Interviewer: The most distinctive residue of this site is an aspartate beside a glutamate, an acidic pair at the edge of a patch rich in proline and leucine. The target is a metal-binding protein from Alphaproteobacteria, perhaps one domain of it. The binder is a nanobody.
Target sequence: MSAPEPAAVELLVCTTCKRRQPADPDAPRPGSLLHDAVRAHGLPEGVRLVPVECLSACSSGCTVALRGPGRWTYVYGNLDETTGAPIIAEGARAYRDAPDGLVPWRQRPEHFRKNCIARIPPMEALK
Starting nanobody: EVQLVESGGGLVQAGGSLRLSCVASGIDIRHYALAWYRQPPGNERDWVATILLDLEYYADSVKGRFTVSRDNAKNTLYLQMNSLEPEDTATYYCWDYRNNIWGQGTLVTVSS

Here is the predicted structure of the unmutated complex.
């Protein structure tokens, strides 16, 4: 149908987040479950799901990041596999629609407003 | 307050079947990641199975023999155990990923 832009936005999901899960190398971790739940839920067009092994995992629940060329990178914590996918999809849509990655505060999901861990400028300096 | 209560354990012969139940209160299990763990006598707890939404995960030692499921109307998690072996003898626990809450466990003994 439409010709979407190349995937200019990535959603990174930390798959190694374990919270207080009992140690068991075979058990799926909360971060891996979140990744799978996000994939099953679906992301907006133009957003690519990227599993990563570590983002500063485990201190505050599951962690995700949104990044793209020329955009500020945002890192969000305290997500969980139970409720995270629709929140993440909503936030990713708003982020994709912001060319510089700076989503107006009122357009951010409540969880993202309260649980931003870091905001990182794009590699190219902005004036 | 989240509470999990297991039941359905007992003595069963090798090759037999048993269904465990875990009744939850304080959460709506439709959207929660829940797991079964087991603790063989004198050993640490081992992961058995996890369910989240339509996603099911199983330890290699139980694949094809055990099935995790839930009944949302009864707010209950199930573990159907088939082709039981003596090595399956353990106390079985359900666990809530989000709240880190365990039930008190139900003992399964598999004899020959």
């Amino acid at each position: 149908m439409s010709a979407p832009e190349p995937a200019a936005v990535e959603l990174l999901v930390c798959t190694t987040c374990k919270r207080r899960q009992p140690a068991d190398p075979d058990a799926p971790r909360p971060g891996s479950l979140l990744h799978d739940a996000v994939r099953a839920h679906g992301l907006p067009e133009g957003v690519r799901l990227v599993p990563v092994e570590c983002l500063s995992a485990c201190s505050s629940g599951c962690t995700v990041a949104l990044r793209g060329p020329g955009r500020w990178t945002y890192v969000y914590g305290n997500l969980d596999e139970t409720t995270g996918a629709p929140i993440i999809a909503e936030g990713a849509r708003a982020y994709r629609d912001a060319p510089d990655g700076l989503v107006p505060w009122r357009q951010r999901p409540e969880h993202f407003r309260k649980n931003c861990i870091a905001r990182i400028p794009p590699m190219e300096a902005l004036k | 307050e989240v509470q999990l209560v297991e039941s359905g354990g007992g003595l069963v012969q090798a090759g037999g079947s048993l269904r465990l139940s875990c009744v939850a209160s304080g959460i709506d299990i439709r959207h929660y990641a829940l797991a079964w763990y087991r603790q063989p006598p004198g050993n640490e707890r081992d992961w058995v199975a996890t369910i989240l939404l339509d996603l099911e995960y199983y330890a290699d030692s139980v694949k094809g023999r055990f099935t995790v499921s839930r009944d949302n109307a009864k707010n209950t998690l199930y573990l159907q155990m088939n082709s039981l072996e003596p090595e399956d003898t353990a106390t079985y626990y359900c666990w809530d990923y989000r709240n880190n809450i365990w039930g008190q466990g139900t003992l399964v003994t598999v004899s020959s």
How does the nanobody meet that aspartate?

Designer: The aspartate is target D80, and binder R98, in CDR3, forms a salt bridge with it. Nearby, binder Y97 and Y57 lie against target P28 and L33, W95 covers Q21 and P22, and W47 sits over the loop from D24 to P28. Everything here, structures and outcomes alike, is computed; nothing has been measured. Binder numbers simply count along the chain, so they differ from standard antibody numbering.

Interviewer: Start with that arginine, then. What does R98F do?

Designer: Predicted affinity is much lower, so the parent sequence stays as it is. R98 gives D80 both contact and an opposite charge. Phenylalanine has no charge to offer, which probably matters here. The model finds no reliable placement for F98, so its own contacts can't be read.

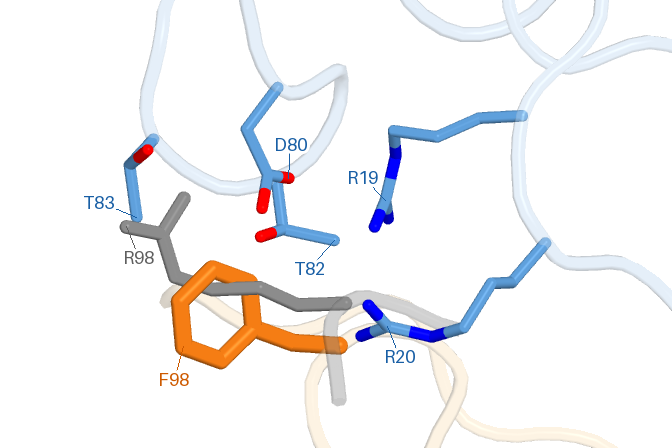
R98F in CDR3, with the old side chain in gray, the new one in orange and target residues R19, R20, D80, T82 and T83 in blue. These views use one predicted model apiece and draw its polar contacts as dashes; the description keeps to bonds found in a majority of the models.

Interviewer: Next door in CDR3 is Y97. The substitution Y97F removes only a hydroxyl. How does that variant fare?

Designer: It has lower predicted affinity, and Y97 is kept. The tyrosine side chain hydrogen-bonds to target Q21 and to the backbone of P28, while resting on P30 and L33. F97 keeps only the L33 contact. The likely reason is the missing hydroxyl, since phenylalanine's ring can't make those hydrogen bonds. A backbone hydrogen bond to R19 goes too, as do contacts from binder Y32 and T50.

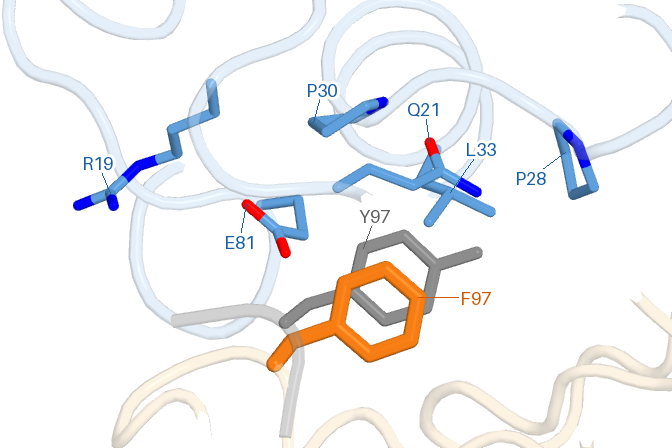
Y97F in CDR3, shown with target residues R19, Q21, P28, P30, L33 and E81.

Interviewer: N99 is also in CDR3, but has no steady contact with the target. What about N99T?

Designer: Predicted affinity is higher, and N99T is carried into the parent sequence. The contacts don't clearly explain it. T99 only grazes target R20. Elsewhere, binder H31 gains a backbone hydrogen bond to T82 and L52 reaches T82, but Y32 loses its hold on T82 and Y97 loses its backbone bond to R19.

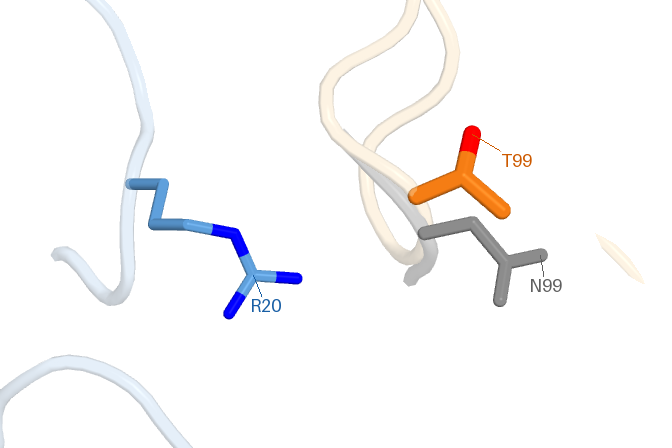
N99T in CDR3, shown with target residue R20.

Interviewer: Moving to CDR2, Y57 lies near target P28, L33 and D36. What happens with Y57D?

Designer: This variant's predicted affinity is much lower, so Y57 remains. The tyrosine rests on P28 and L33 and hydrogen-bonds to D36. Aspartate would bring a second negative charge towards D36, a plausible reason for the loss. No dependable position emerges for D57, so that stays an inference.

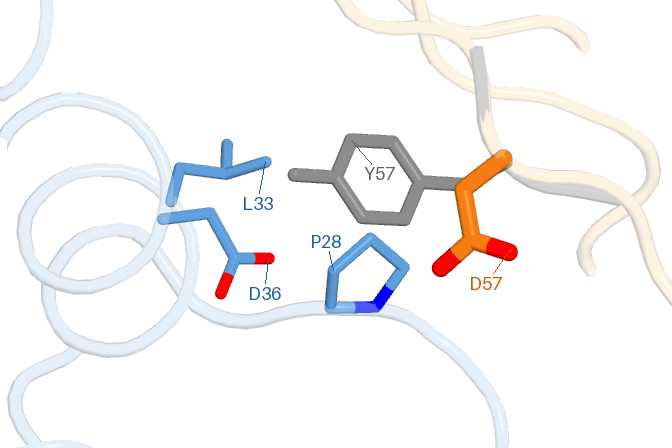
Y57D in CDR2, shown with target residues P28, L33 and D36.

Interviewer: Back to position 98, this time with a polar aromatic: R98Y?

Designer: Much lower predicted affinity again, and the arginine stays. In the current parent sequence, R98 has its salt bridge with D80 and a hydrogen bond to T82. Y98 still rests on D80 but is uncharged, so contact alone appears a poor substitute for the ion pair. The neighbours suffer as well: W95 loses Q21, and Y97 loses its hydrogen bond to Q21 and its contact with P30.

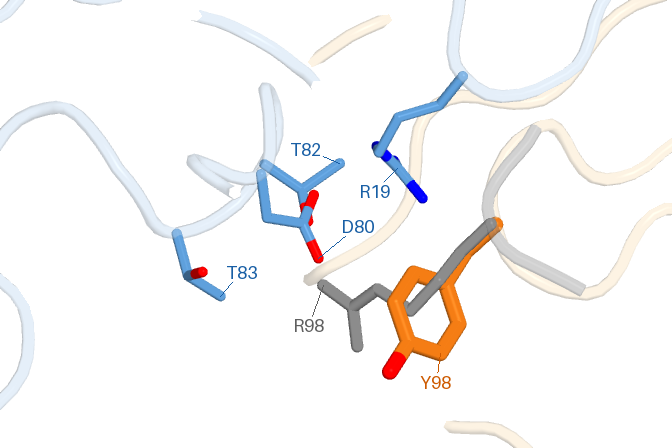
R98Y in CDR3, shown with target residues R19, D80, T82 and T83.

Interviewer: And Y57P, which adds no charge near D36?

Designer: Predicted affinity is lower, though the drop is smaller than with aspartate. Y57 is retained. P57 only brushes P28, giving up L33 and the hydrogen bond to D36, and binder T50 loses P28. Proline is probably too small, and has no hydroxyl, to replace what tyrosine does.

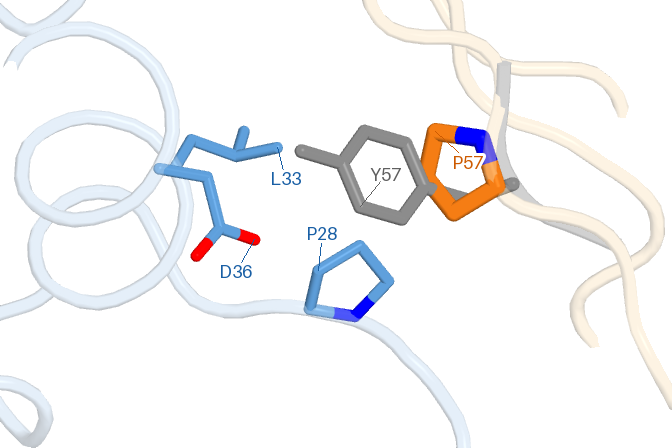
Y57P in CDR2, shown with target residues P28, L33 and D36.

Interviewer: L52 is in CDR2, against target L33, E81 and T82. What does L52I change?

Designer: It gives higher predicted affinity and joins N99T in the parent sequence. I52 keeps L33 and E81 but lets go of T82, while Y97 regains its backbone hydrogen bond to R19. Isoleucine is still greasy, which fits L33, but that doesn't show why it should beat leucine. The contacts leave the gain largely unexplained.

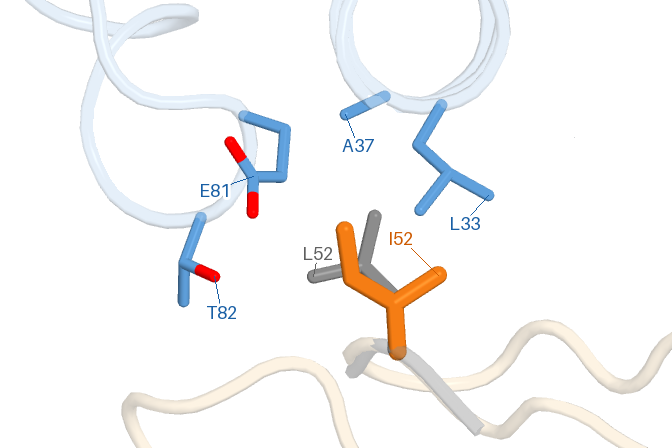
L52I in CDR2, shown with target residues L33, A37, E81 and T82.

Interviewer: Now four substitutions at once: I29V/H31N/Y32H in CDR1 and L55M in CDR2. How does the combination do?

Designer: Predicted affinity is higher, and all four are carried forward together. M55 keeps L55's contact with target D36 and adds A37, perhaps because methionine's side chain is long and flexible. N31 touches T82 lightly, as H31 does, and also D80. H32 grazes T82 much like Y32, and position 29 has no steady contact either way. Binder A33 and L53 gain contacts with E81 and T82 respectively. Since the four come together, none can be given the credit.

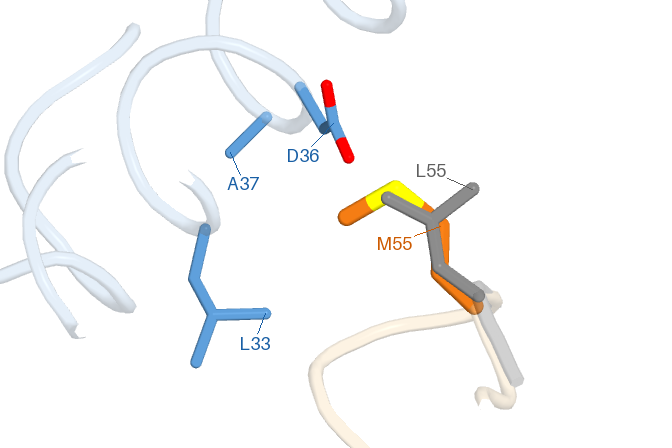
L55M, one of the four substitutions in I29V/H31N/Y32H/L55M, shown with target residues L33, D36 and A37.

Interviewer: A33, in CDR1, is a small residue near E81 and T82. Does A33Y bring more contact?

Designer: It does, yet predicted affinity is much lower, and alanine stays. A33 touches E81 and makes a backbone hydrogen bond to T82. Y33 covers L33, E81 and T82 and hydrogen-bonds to the backbone of E81. However, binder T50 loses both P28 and L33, and I52 loses E81. The tyrosine's bulk probably disturbs its neighbours.

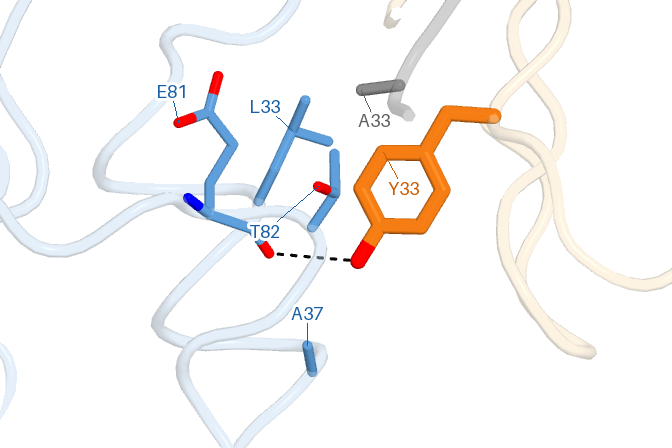
A33Y in CDR1, shown with target residues L33, A37, E81 and T82.

Interviewer: What about removing a large side chain, with W95G in CDR3?

Designer: Predicted affinity is much lower, so W95 is kept. The tryptophan lies across target Q21 and P22, and G95 has no steady contact at all. The simplest inference is that glycine, having no side chain, leaves this surface uncovered. A33 also loses E81 and T82, and T50 loses P28.

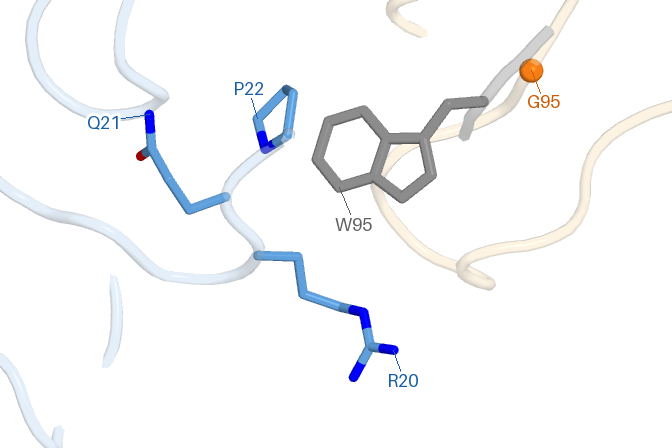
W95G in CDR3, shown with target residues R20, Q21 and P22.

Interviewer: Then a rewrite of one CDR3 stretch: Y97H/R98K/T99D/N100Q?

Designer: That variant has much lower predicted affinity, and none of it is retained. H97 makes only light contact with Q21, P28, L33 and E81, losing tyrosine's hydrogen bonds. K98 keeps a positive charge but merely grazes D80, without the salt bridge. D99 touches nothing steadily, and Q100 still rests on R20 as N100 does. The weakened contacts at 97 and 98 may well contribute, but the blame can't be divided among four changes.

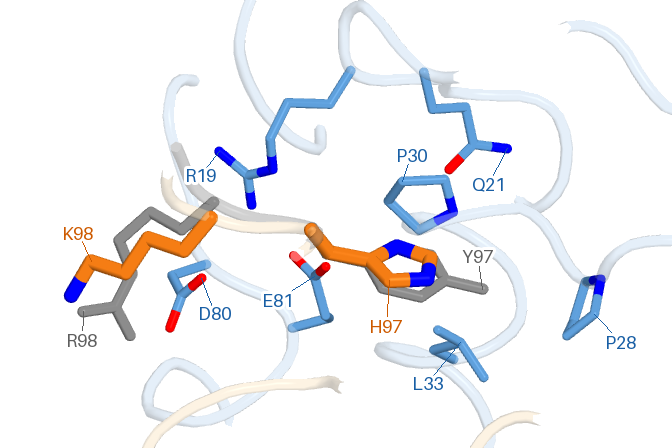
Y97H and R98K, from the variant Y97H/R98K/T99D/N100Q, shown with target residues R19, Q21, P28, P30, L33, D80 and E81.

Interviewer: T50S, in CDR2, looks like a tiny edit. Is it?

Designer: Not in its predicted effect: affinity is much lower, and T50 stays. Threonine rests on P28 and L33, while S50 barely meets P28 and misses L33. Serine lacks threonine's methyl group, so lost greasy contact is a reasonable explanation. Binder Y37 and W102 pick up target A23, but A33, I52 and L53 all lose contacts.

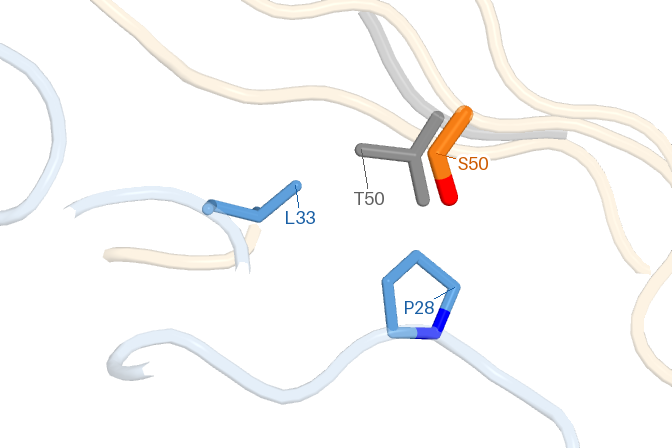
T50S in CDR2, shown with target residues P28 and L33.

Interviewer: Y97T keeps a hydroxyl at position 97 but drops the ring. How does it compare?

Designer: Its predicted affinity is much lower, and the tyrosine remains. T97 hydrogen-bonds to E81 instead, losing Q21, P28, P30 and L33. Threonine is probably too small to cover that surface, so a hydroxyl without the ring isn't enough. T50 and L53 lose their contacts too.

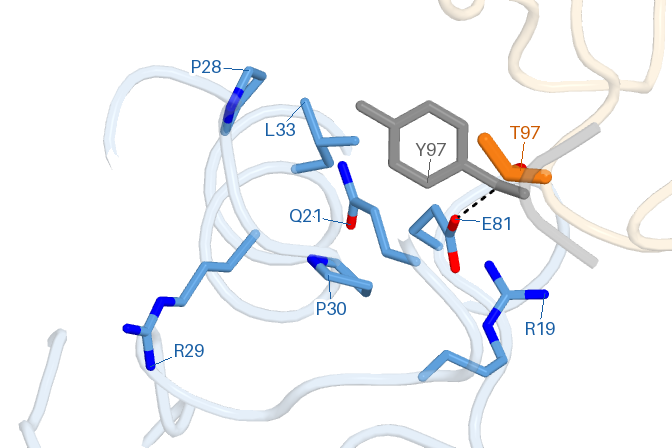
Y97T in CDR3, shown with target residues Q21, P28, P30 and L33, along with R19, R29 and E81.

Interviewer: L53, in CDR2, sits against T82. What does L53R do there?

Designer: Predicted affinity is lower, so leucine is kept. Oddly, R53 still lies against T82 and adds a hydrogen bond to its backbone. The listed contacts therefore don't explain the drop.

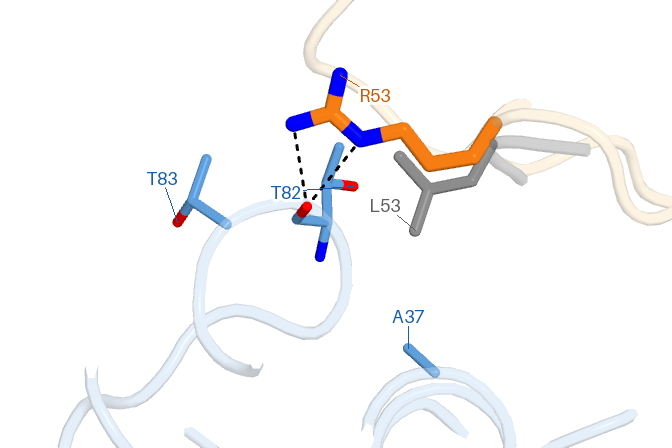
L53R in CDR2, shown with target residues A37, T82 and T83.

Interviewer: And I52P, at the position that now holds isoleucine?

Designer: Much lower predicted affinity, and I52 stays. Isoleucine rests on L33, E81 and T82. Proline is also nonpolar, so polarity isn't the obvious problem; its rigid ring may suit this strand of CDR2 poorly. With no trustworthy placement for P52, the cause remains open.

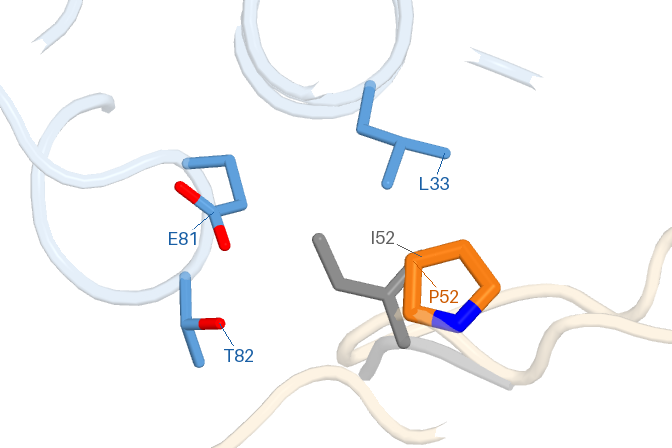
I52P in CDR2, with the variant laid onto the earlier design's pose and target residues L33, E81 and T82 shown.

Interviewer: What if position 97 gets a larger aromatic, Y97W?

Designer: Predicted affinity is much lower, and Y97 holds its place. Tryptophan is aromatic but bulkier than tyrosine and has no hydroxyl, so it may not fit where tyrosine does. The model gives it no clear position, which leaves the details uncertain.

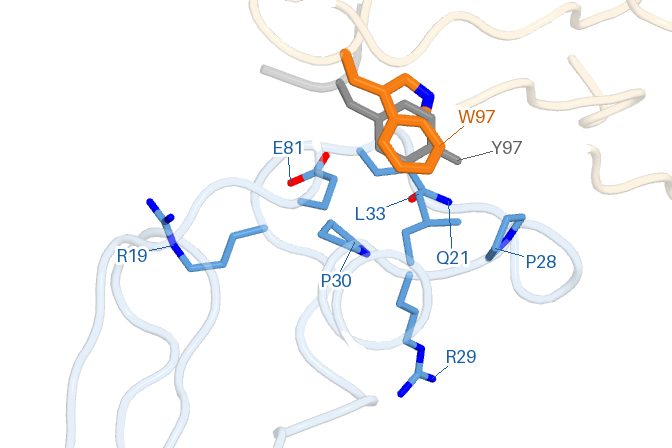
Y97W in CDR3, shown with target residues R19, Q21, P28, R29, P30, L33 and E81.

Interviewer: L53G strips position 53 of its side chain. What follows?

Designer: Predicted affinity is lower, and L53 is retained. G53 has no steady contact, whereas leucine rests on T82. That lost contact is a likely reason, even though N31 and R98 both gain hydrogen bonds to T82, because A33 loses its own.

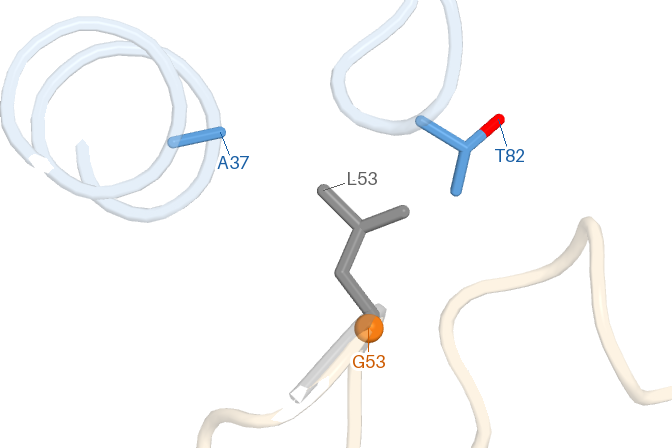
L53G in CDR2, shown with target residues A37 and T82.

Interviewer: And A33L, a greasy side chain in place of alanine?

Designer: Much lower predicted affinity; the alanine stays. L33 of the binder reaches the target's own L33 and still touches E81, but the backbone hydrogen bond to T82 disappears. T50 loses P28 and L33, and L53 loses T82. As with tyrosine, extra size seems to cost more than it brings.

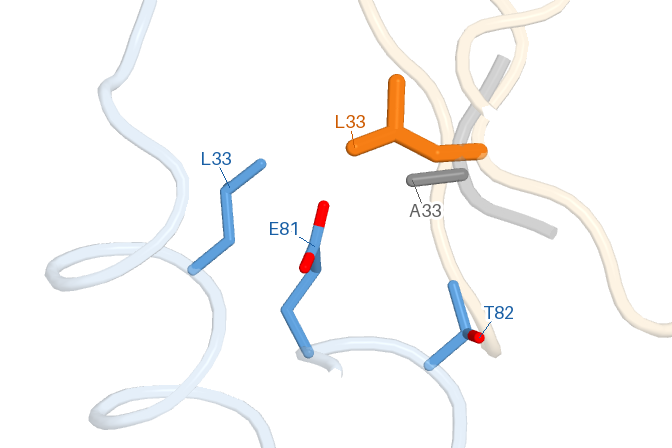
A33L in CDR1, shown with target residues L33, E81 and T82.

Interviewer: Which sequence stands as the best overall?

Designer: The one carrying N99T, L52I and I29V/H31N/Y32H/L55M. Its predicted affinity is much higher than the starting nanobody's.
Best design: EVQLVESGGGLVQAGGSLRLSCVASGIDVRNHALAWYRQPPGNERDWVATIILDMEYYADSVKGRFTVSRDNAKNTLYLQMNSLEPEDTATYYCWDYRTNIWGQGTLVTVSS

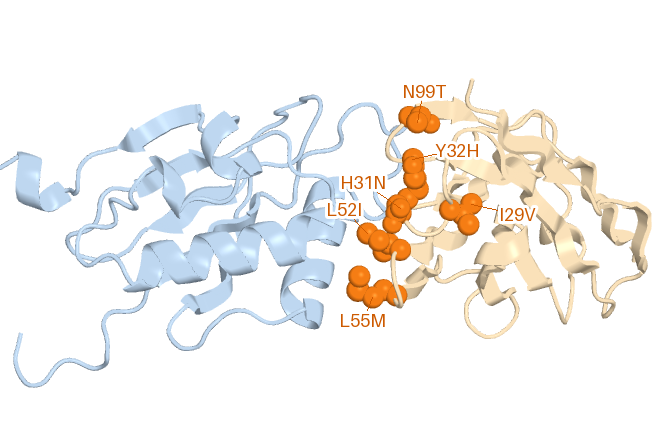
The whole complex, with the target in pale blue, the nanobody in pale orange and the side chains that differ from the start as orange spheres.

Interviewer: So what does this target want from a binder?

Designer: The predictions favor arginine at 98, paired with target D80; both uncharged aromatics do much worse, and lysine appears only within a losing combination. At 97 they favor tyrosine, whose ring and hydroxyl both seem to matter: phenylalanine, threonine and tryptophan all fall short. Tyrosine also suits 57, beside P28, L33 and D36, where aspartate and proline lose out.

Small differences count too. Threonine at 50 is preferred to serine, and alanine at 33 to larger side chains. Position 52 favors isoleucine over leucine and tolerates proline badly. Leucine at 53 beats arginine and glycine, and tryptophan at 95 is far better than glycine over Q21 and P22. Methionine at 55 is promising but unproven alone, as it arrives with three other changes. W47 makes broad contact with the D24 to P28 loop, but no substitution tests it.

What to avoid is a negative charge near D36, the loss of the positive charge facing D80, and bulk at 33, even when it adds contacts.